User: The target is an HD domain-containing protein from the Patescibacteria group.

Target sequence: MEDFLKEVRKLAYGEIEKTKIPARMQVDFTTEIGKKLAKKLGANIDIVEAGTLLMDCMVGQAVNENRQKEHVQMGLEKTNELLEKSSLSEEEKENIRHCVLEHHGVEKFYSTESEICCNADCYKFISIEGFIITTRYTREMPFGDLIKLLKNKLEKKWNAISLDIVKKELTPQHQALLEVLKGLKG

Starting binder: MSDDDALDEFLDEFLKKALKALDDDDDDSSSNKIQQIVEILSRLFKALAKNSSDSDDDDDDRIYRAAEFL

Backbone model:
Amino acid sequence: MEDFLKEVRKLAYGEIEKTKIPARMQVDFTTEIGKKLAKKLGANIDIVEAGTLLMDCMVGQAVNENRQKEHVQMGLEKTNELLEKSSLSEEEKENIRHCVLEHHGVEKFYSTESEICCNADCYKFISIEGFIITTRYTREMPFGDLIKLLKNKLEKKWNAISLDIVKKELTPQHQALLEVLKGLKG
Amino acid sequence: MSDDDALDEFLDEFLKKALKALDDDDDDSSSNKIQQIVEILSRLFKALAKNSSDSDDDDDDRIYRAAEFL
Repeated sequence: MEDFLKEVRKLAYGEIEKTKIPARMQVDFTTEIGKKLAKKLGANIDIVEAGTLLMDCMVGQAVNENRQKEHVQMGLEKTNELLEKSSLSEEEKENIRHCVLEHHGVEKFYSTESEICCNADCYKFISIEGFIITTRYTREMPFGDLIKLLKNKLEKKWNAISLDIVKKELTPQHQALLEVLKGLKG
Repeated sequence: MSDDDALDEFLDEFLKKALKALDDDDDDSSSNKIQQIVEILSRLFKALAKNSSDSDDDDDDRIYRAAEFL
């Protein structure tokens, strides 16, 4: 597991350095949330770290190739390349694949770890810290487009939350963000 | 100091204040926390509206195209 995580970090941070997408601070924030949730829920912290690092690792390359809708599939291909070289069990490998595949939400999650990766992903937009980090990296968007993006992401990510502990924590923050955006055109 | 540097310092200060307000065990009023959050975020969006600029390079287009999928 430790050798595999070294390769995951090398891939994910290498893609960020090459493409500048996603923002490193956003990825680190999401991974930190995922690890915290894993500790609280008794899940495998290392699998969640791998999942949160891998799940968006190909977004920058997908944008460069005009294949943005395929970024999850592209991420899975890179994930499989690393998994095939690893000494992980087949159960661990399948779990990590599902962390990547399911991070935008599914009706039934493969594992506690894949569910945690999905819920940690939601913090990018619905938590105050995540919202501020995101606006730093999108601040050059035309203001109306930024507001439209944020309104859409608040709705989409709120509907993707499945963990009660996450919903409880994020409810007051979600309400506050809705109030701020409600008065803004976009 | 550039406008971008001033915005980053402003965001860092408000991030610290917002996190402190959310972590405070002495604050039992949920409407008080929501009001503090709304005030901080309203200042953030006023700052962003002031510092919005037209983008004419490929890096800015890439961020726009990526943001929907993050």

Expert: All structures and binding outcomes here are computed predictions, not measurements.

User: Binder A49 in helix 2 touches target F143, while Y64 and A66 in helix 3 touch target M141 and I21. Is predicted binding lower or higher after A49L+Y64F+A66V?

Expert: Lower. The mutant has no reliable placement, so contacts cannot show which mutation is responsible.

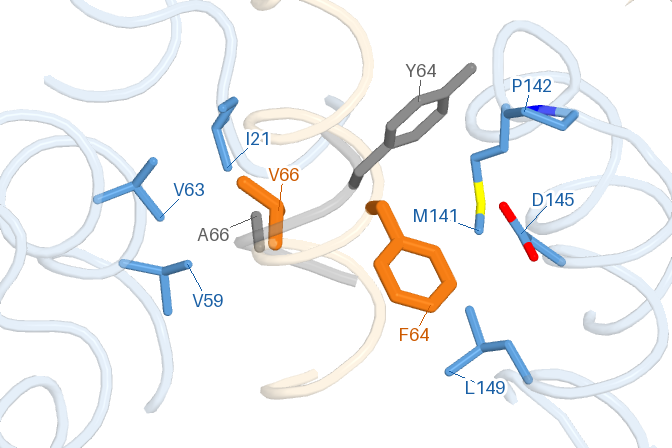
Y64F+A66V near target I21 and M141, with old side chains gray, new ones orange and target residues blue. These views use one predicted model apiece and draw its polar contacts as dashes; only those that persist from model to model count as bonds in the text.

User: In binder helix 1, L7 rests on target R139 and L19 on target E129. If the starting design acquires L7F+L19Q, which way would predicted binding move?

Expert: Probably nowhere. F7 keeps the R139 contact and Q19 hydrogen-bonds to E129, perhaps an even trade for packing. Neither is kept.

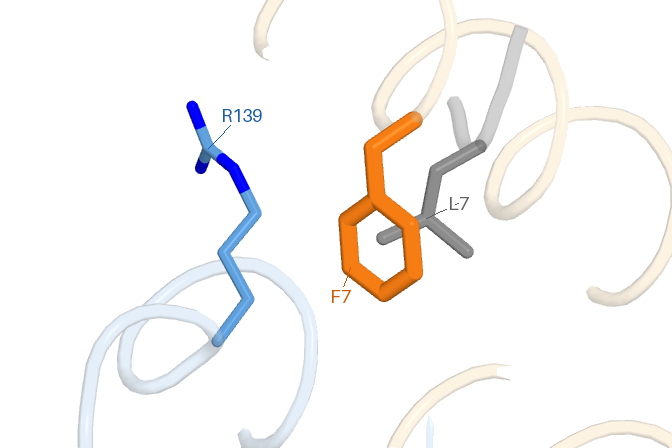
L7F beside target R139.

User: Binder D12 in helix 1 salt-bridges target R136. In helix 3, D60 lies near target E140, and R62 touches target I21 and V63 and hydrogen-bonds to N64 and the T19 backbone. Is D12E+D60R+R62F predicted to harm binding?

Expert: Yes, likely harmful. The pose is uncertain, but losing arginine's hydrogen bonds may outweigh any relief of repulsion near E140.

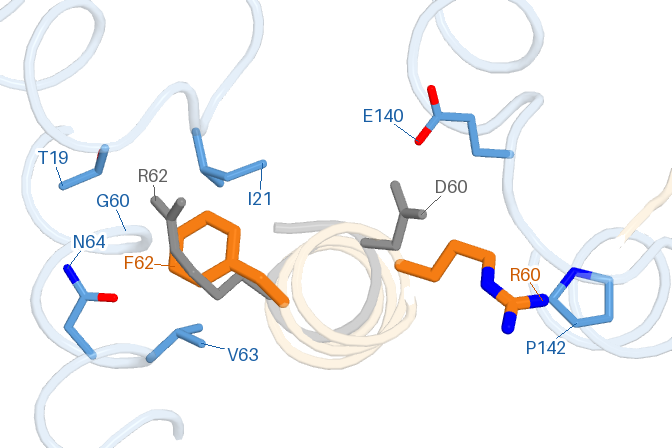
D60R+R62F near target T19, N64 and E140.

User: Binder V38 in helix 2 contacts target A176, E179 and V180, and R65 in helix 3 hydrogen-bonds to the target's V63 backbone. Does V38I+R65E make a weaker predicted binder?

Expert: No, it is about unchanged. I38 still meets A176 and V180, and E65 bonds to target Q68 instead, which may compensate.

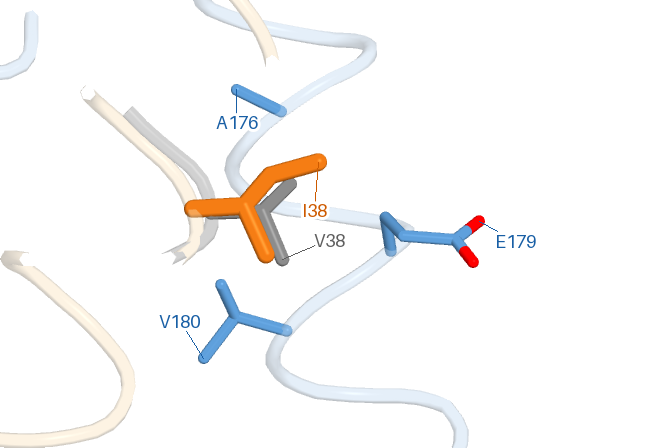
V38I against target A176, E179 and V180.

User: Binder L15 in helix 1 touches target E129 and I132. F45 in helix 2 fills a hydrophobic target pocket including F131, F143, I147 and L184. Predict how L15F+F45Y shifts affinity.

Expert: Likely in neither direction. F15 reaches target T135, R136 and R139 as nearby contacts rearrange. Y45 stays in the pocket, where a hydrogen bond to T135 may accommodate its hydroxyl.

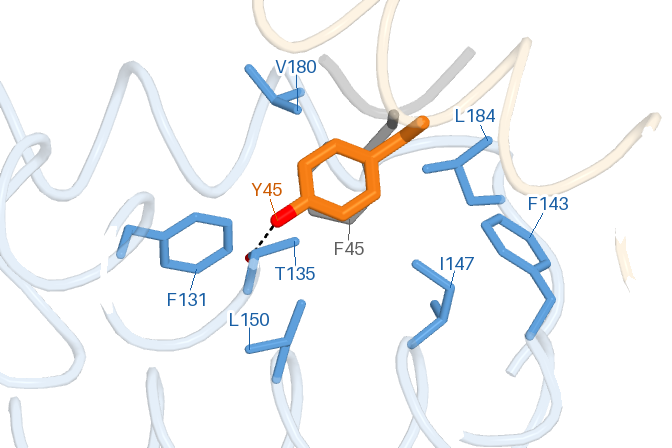
F45Y among target F131, T135 and F143.

User: In binder helix 3, R65 contacts target V63, and F69 lies against target Q68 and K69. Is R65E+F69Y a predicted help, hindrance or neither?

Expert: Neither, really. Y69 adds packing against target H71, while E65 only grazes V63 and Q68, suggesting the arginine is dispensable.

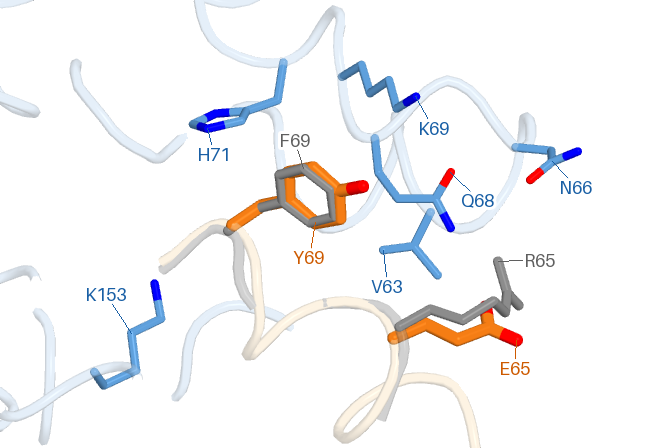
R65E+F69Y near target V63, Q68, K69 and H71.

User: Binder F45 occupies the hydrophobic pocket, and R62 bonds to target T19 and N64. Is predicted binding lower or higher after F45N+R62H?

Expert: Lower, with no dependable pose. Small, polar asparagine probably suits the pocket poorly, and histidine may not reach arginine's partners. Either could be responsible.

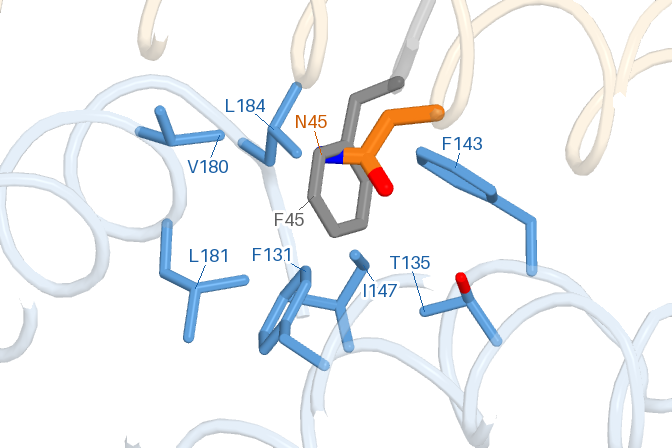
F45N among target F131, F143 and L184.

User: In binder helix 1, L7 touches target R139 and L11 touches target R136. If the start acquires L7M+L11H, where would predicted binding move?

Expert: Upward, most likely, making this the best design so far. M7 retains R139, while H11 packs against target I132, T135 and R136 and hydrogen-bonds to T135 and the R136 backbone. A ring that both packs and bonds may explain the gain, though neither mutation is tested alone.

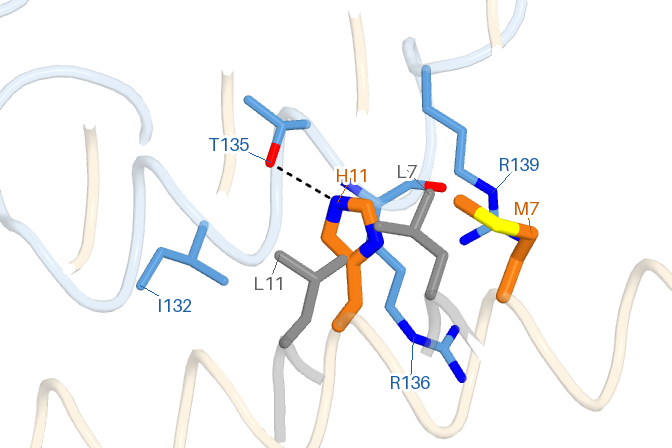
L7M+L11H beside target T135, R136 and R139.

User: Binder A49 touches target F143, binder loop residue D56 has no steady partner, and I63 in helix 3 touches target T138. Is A49K+D56P+I63H expected to harm binding?

Expert: No, it is likely beneficial, and all three carry forward. K49 keeps F143, P56 settles on target M141 and P142, and H63 contacts target I21 and Y137 and hydrogen-bonds to the K20 backbone. A stiffer loop and the new polar contact may both contribute.

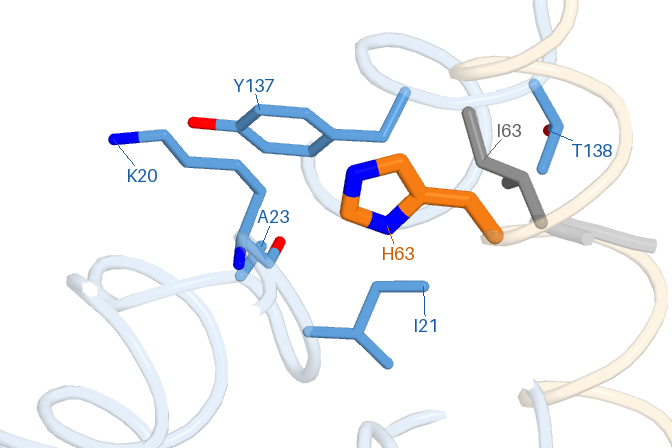
I63H near target K20, I21 and Y137.

User: Binder D4 in helix 1 salt-bridges target R139. Y64 lies on target M141, D145 and L149, bonding to the D145 backbone. Does D4G+Y64N weaken predicted binding?

Expert: Yes. G4 hardly reaches R139, N64 keeps only M141, and binder P56 loses its packing. The smaller residues probably leave too much surface uncovered.

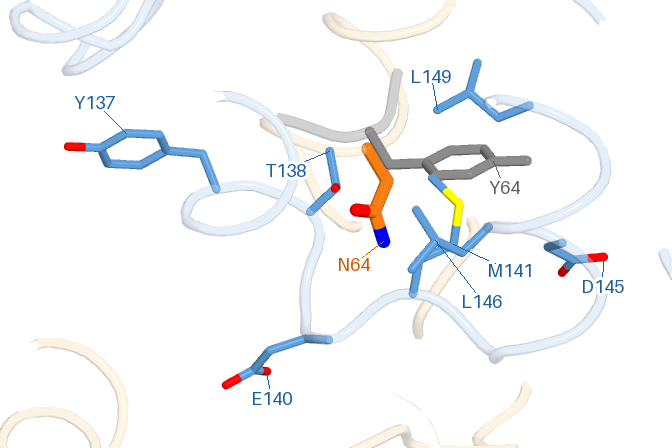
Y64N near target M141, D145 and L149.

User: Binder L22 in helix 1 touches target Q173. In helix 2, L44 grazes target I132 and T135, and L48 contacts target T135, R139 and F143. Predict how L22V+L44I+L48Q shifts affinity.

Expert: Sharply downward, in the prediction. No trustworthy pose emerges. Placing a polar amide where L48 packs is a plausible cause, but the two beta-branched replacements could also strain their helices.

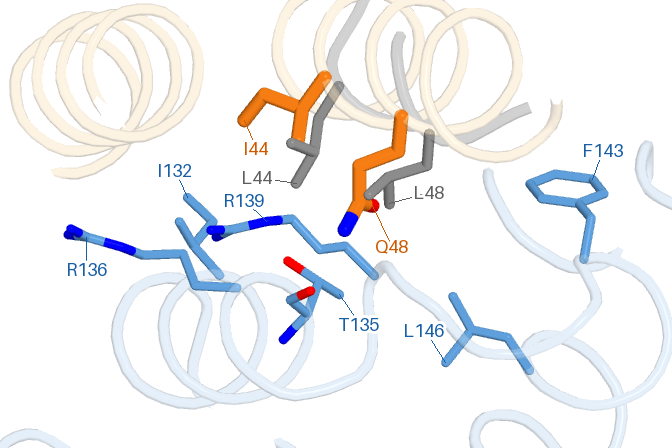
L44I+L48Q near target I132, T135, R139 and F143.

User: Binder K49 touches target F143. In helix 3, D61 skims target M141, and F69 contacts target Q68 and K69. What is the predicted verdict on K49F+D61Y+F69E?

Expert: Neither help nor hindrance, so none is kept. F49 retains F143, Y61 packs against M141, and E69 salt-bridges target K69. Binder D4 loses its salt bridge, possibly offsetting these gains.

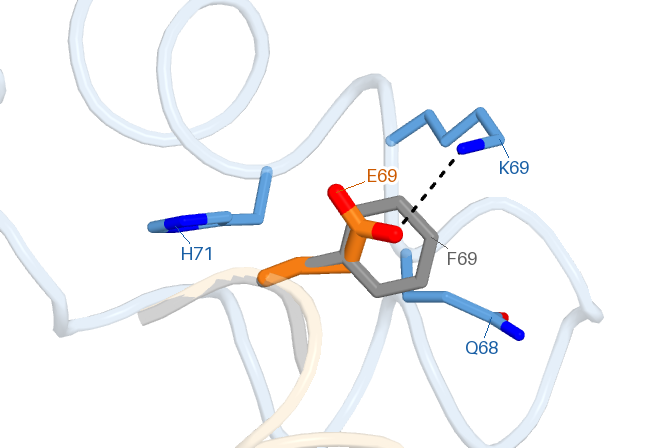
F69E beside target Q68, K69 and H71.

User: Binder loop residue D57 sits near like-charged target E140, and terminal L70 touches target D56, V59 and F125. Is predicted binding lower or higher after D57S+L70Q?

Expert: Higher, and this becomes the best design so far. S57 makes a backbone hydrogen bond to E140, while Q70 hydrogen-bonds to target Q26 and D56 and gains a backbone bond to target H104. Less repulsion and a better match to a polar site are both plausible reasons.

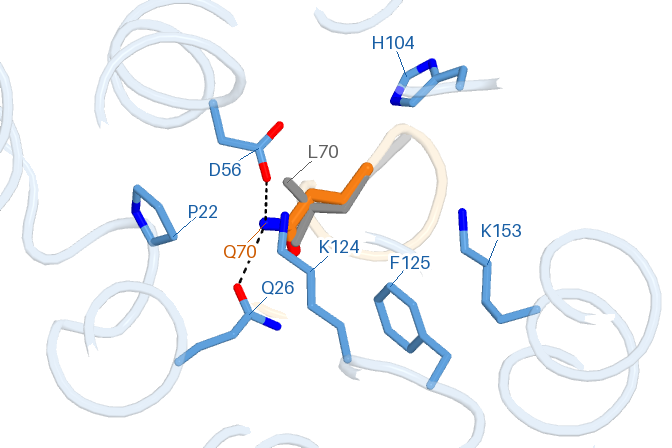
L70Q among target Q26, D56, H104 and F125.

User: Binder loop residue S53 pairs backbones with target E140, and A67 in helix 3 touches target F125 and L149. If the best design so far acquires S53V+A67D, where would predicted binding move?

Expert: Downward, most likely. V53 keeps the backbone bond and D67 bonds to target Q26, but binder Q70 swaps its bond to target D56 for one to K124. A carboxylate against hydrophobic F125 and L149 may be costly.

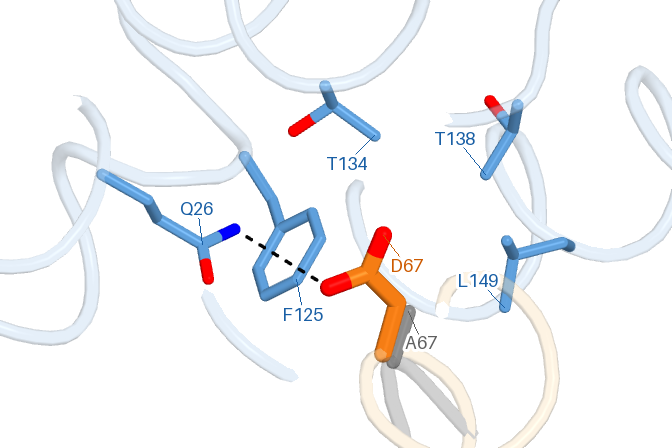
A67D near target Q26, F125 and L149.

User: Binder D4 makes a backbone bond to target R139, and E68 in helix 3 brushes target L149 and K153. Is D4Y+E68L predicted to be harmful?

Expert: No, likely neutral, and it is not adopted. Y4 has no steady contact, while L68 packs against L149 and makes a backbone bond to K153. The effects may cancel.

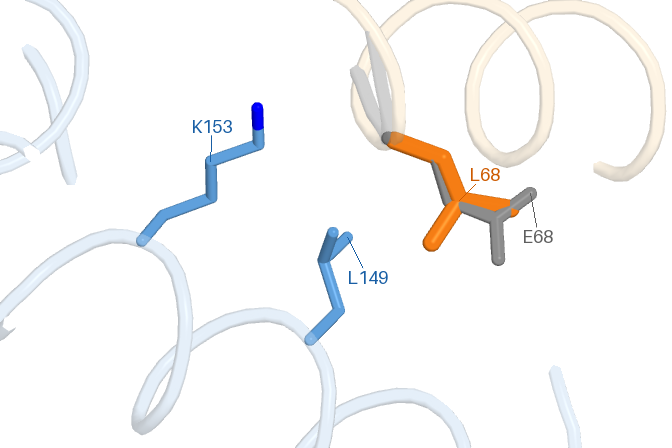
E68L beside target L149 and K153.

User: Binder F45 fills the hydrophobic pocket, and loop residue S52 touches target P142 and F143. Does F45M+S52A make a weaker predicted binder?

Expert: No, a stronger one is predicted, and both mutations stay. M45 touches less of the pocket, keeping target F131, F143 and L184. A52 keeps the same partners, and binder L41 gains target I132 but loses L177. These contacts do not clearly explain the gain, though flexible methionine may let the helix settle better.

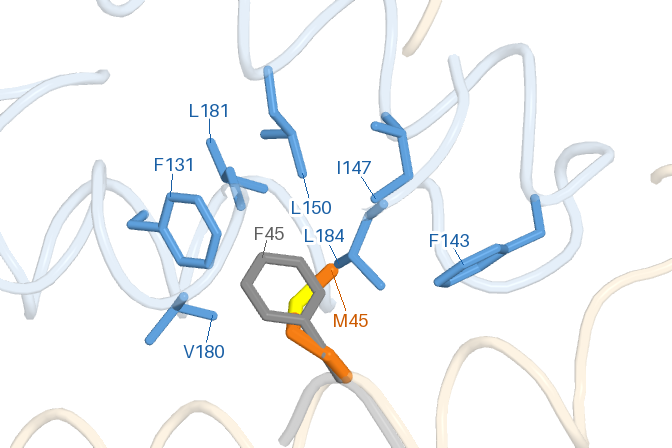
F45M among target F131, F143 and L184.

User: Binder K49 touches target F143, while Y64 and R65 bond to the backbones of target D145 and V63. Is K49E+Y64F+R65Q a predicted help, hindrance or neither?

Expert: Neither, so the best design so far stands. E49 still touches F143, F64 keeps its packing without the hydrogen bond, and Q65 bonds to target Q68. The ring at 64 seems to matter more than its hydroxyl.

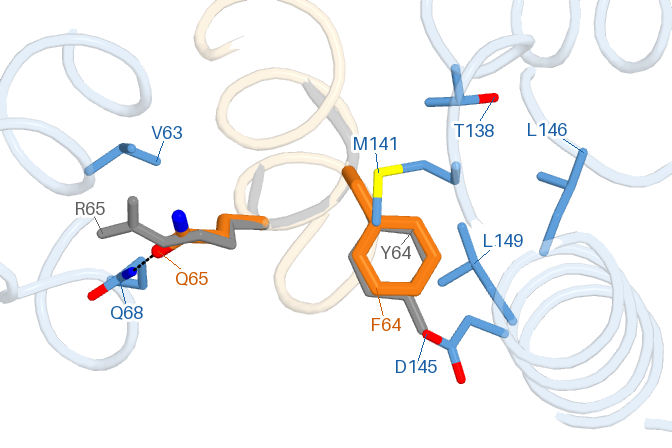
Y64F+R65Q near target V63, Q68, M141 and L149.

User: Which design is best overall, and what does this target want?

Expert: The best carries L7M+L11H+F45M+A49K+S52A+D56P+D57S+I63H+L70Q. It has a confidently modelled interface and is predicted to bind far better than the start.

Final binder: MSDDDAMDEFHDEFLKKALKALDDDDDDSSSNKIQQIVEILSRLMKALKKNASDSPSDDDDRHYRAAEFQ

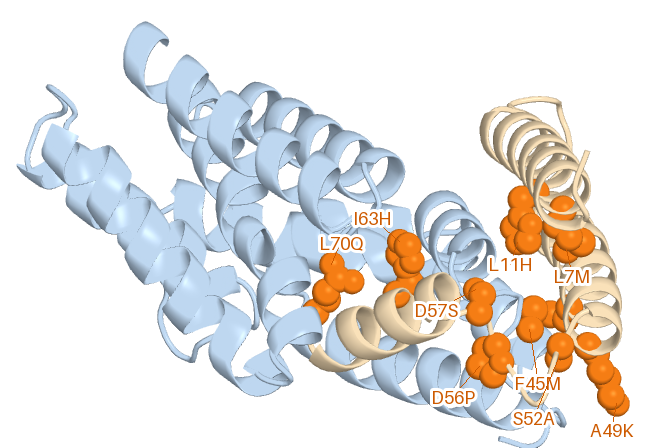
The final complex, with the target pale blue, the binder pale orange and side chains that differ from the start as orange spheres.

The predictions favor hydrophobic side chains at binder positions 41, 45 and 48, facing the target surface around F131, T135 and F143. Methionine at 45 appears in the best design, and aromatic rings also fit. Around this core, they favor residues that both pack and hydrogen-bond: binder H11 at target T135, R62 and H63 around target I21, and Q70 at target Q26 and D56. They also favor a ring at binder position 64 and a less acidic loop, with P56 and S57, beside target E140 to P142.

Binder positions 49, 65 and 69 tolerate varied chemistry. The changes to avoid appear to be small polar residues at 45 or 64, a polar one at 48, an acid at 67, and replacing R62. Because the mutations come in groups, each of these single-position preferences remains an inference.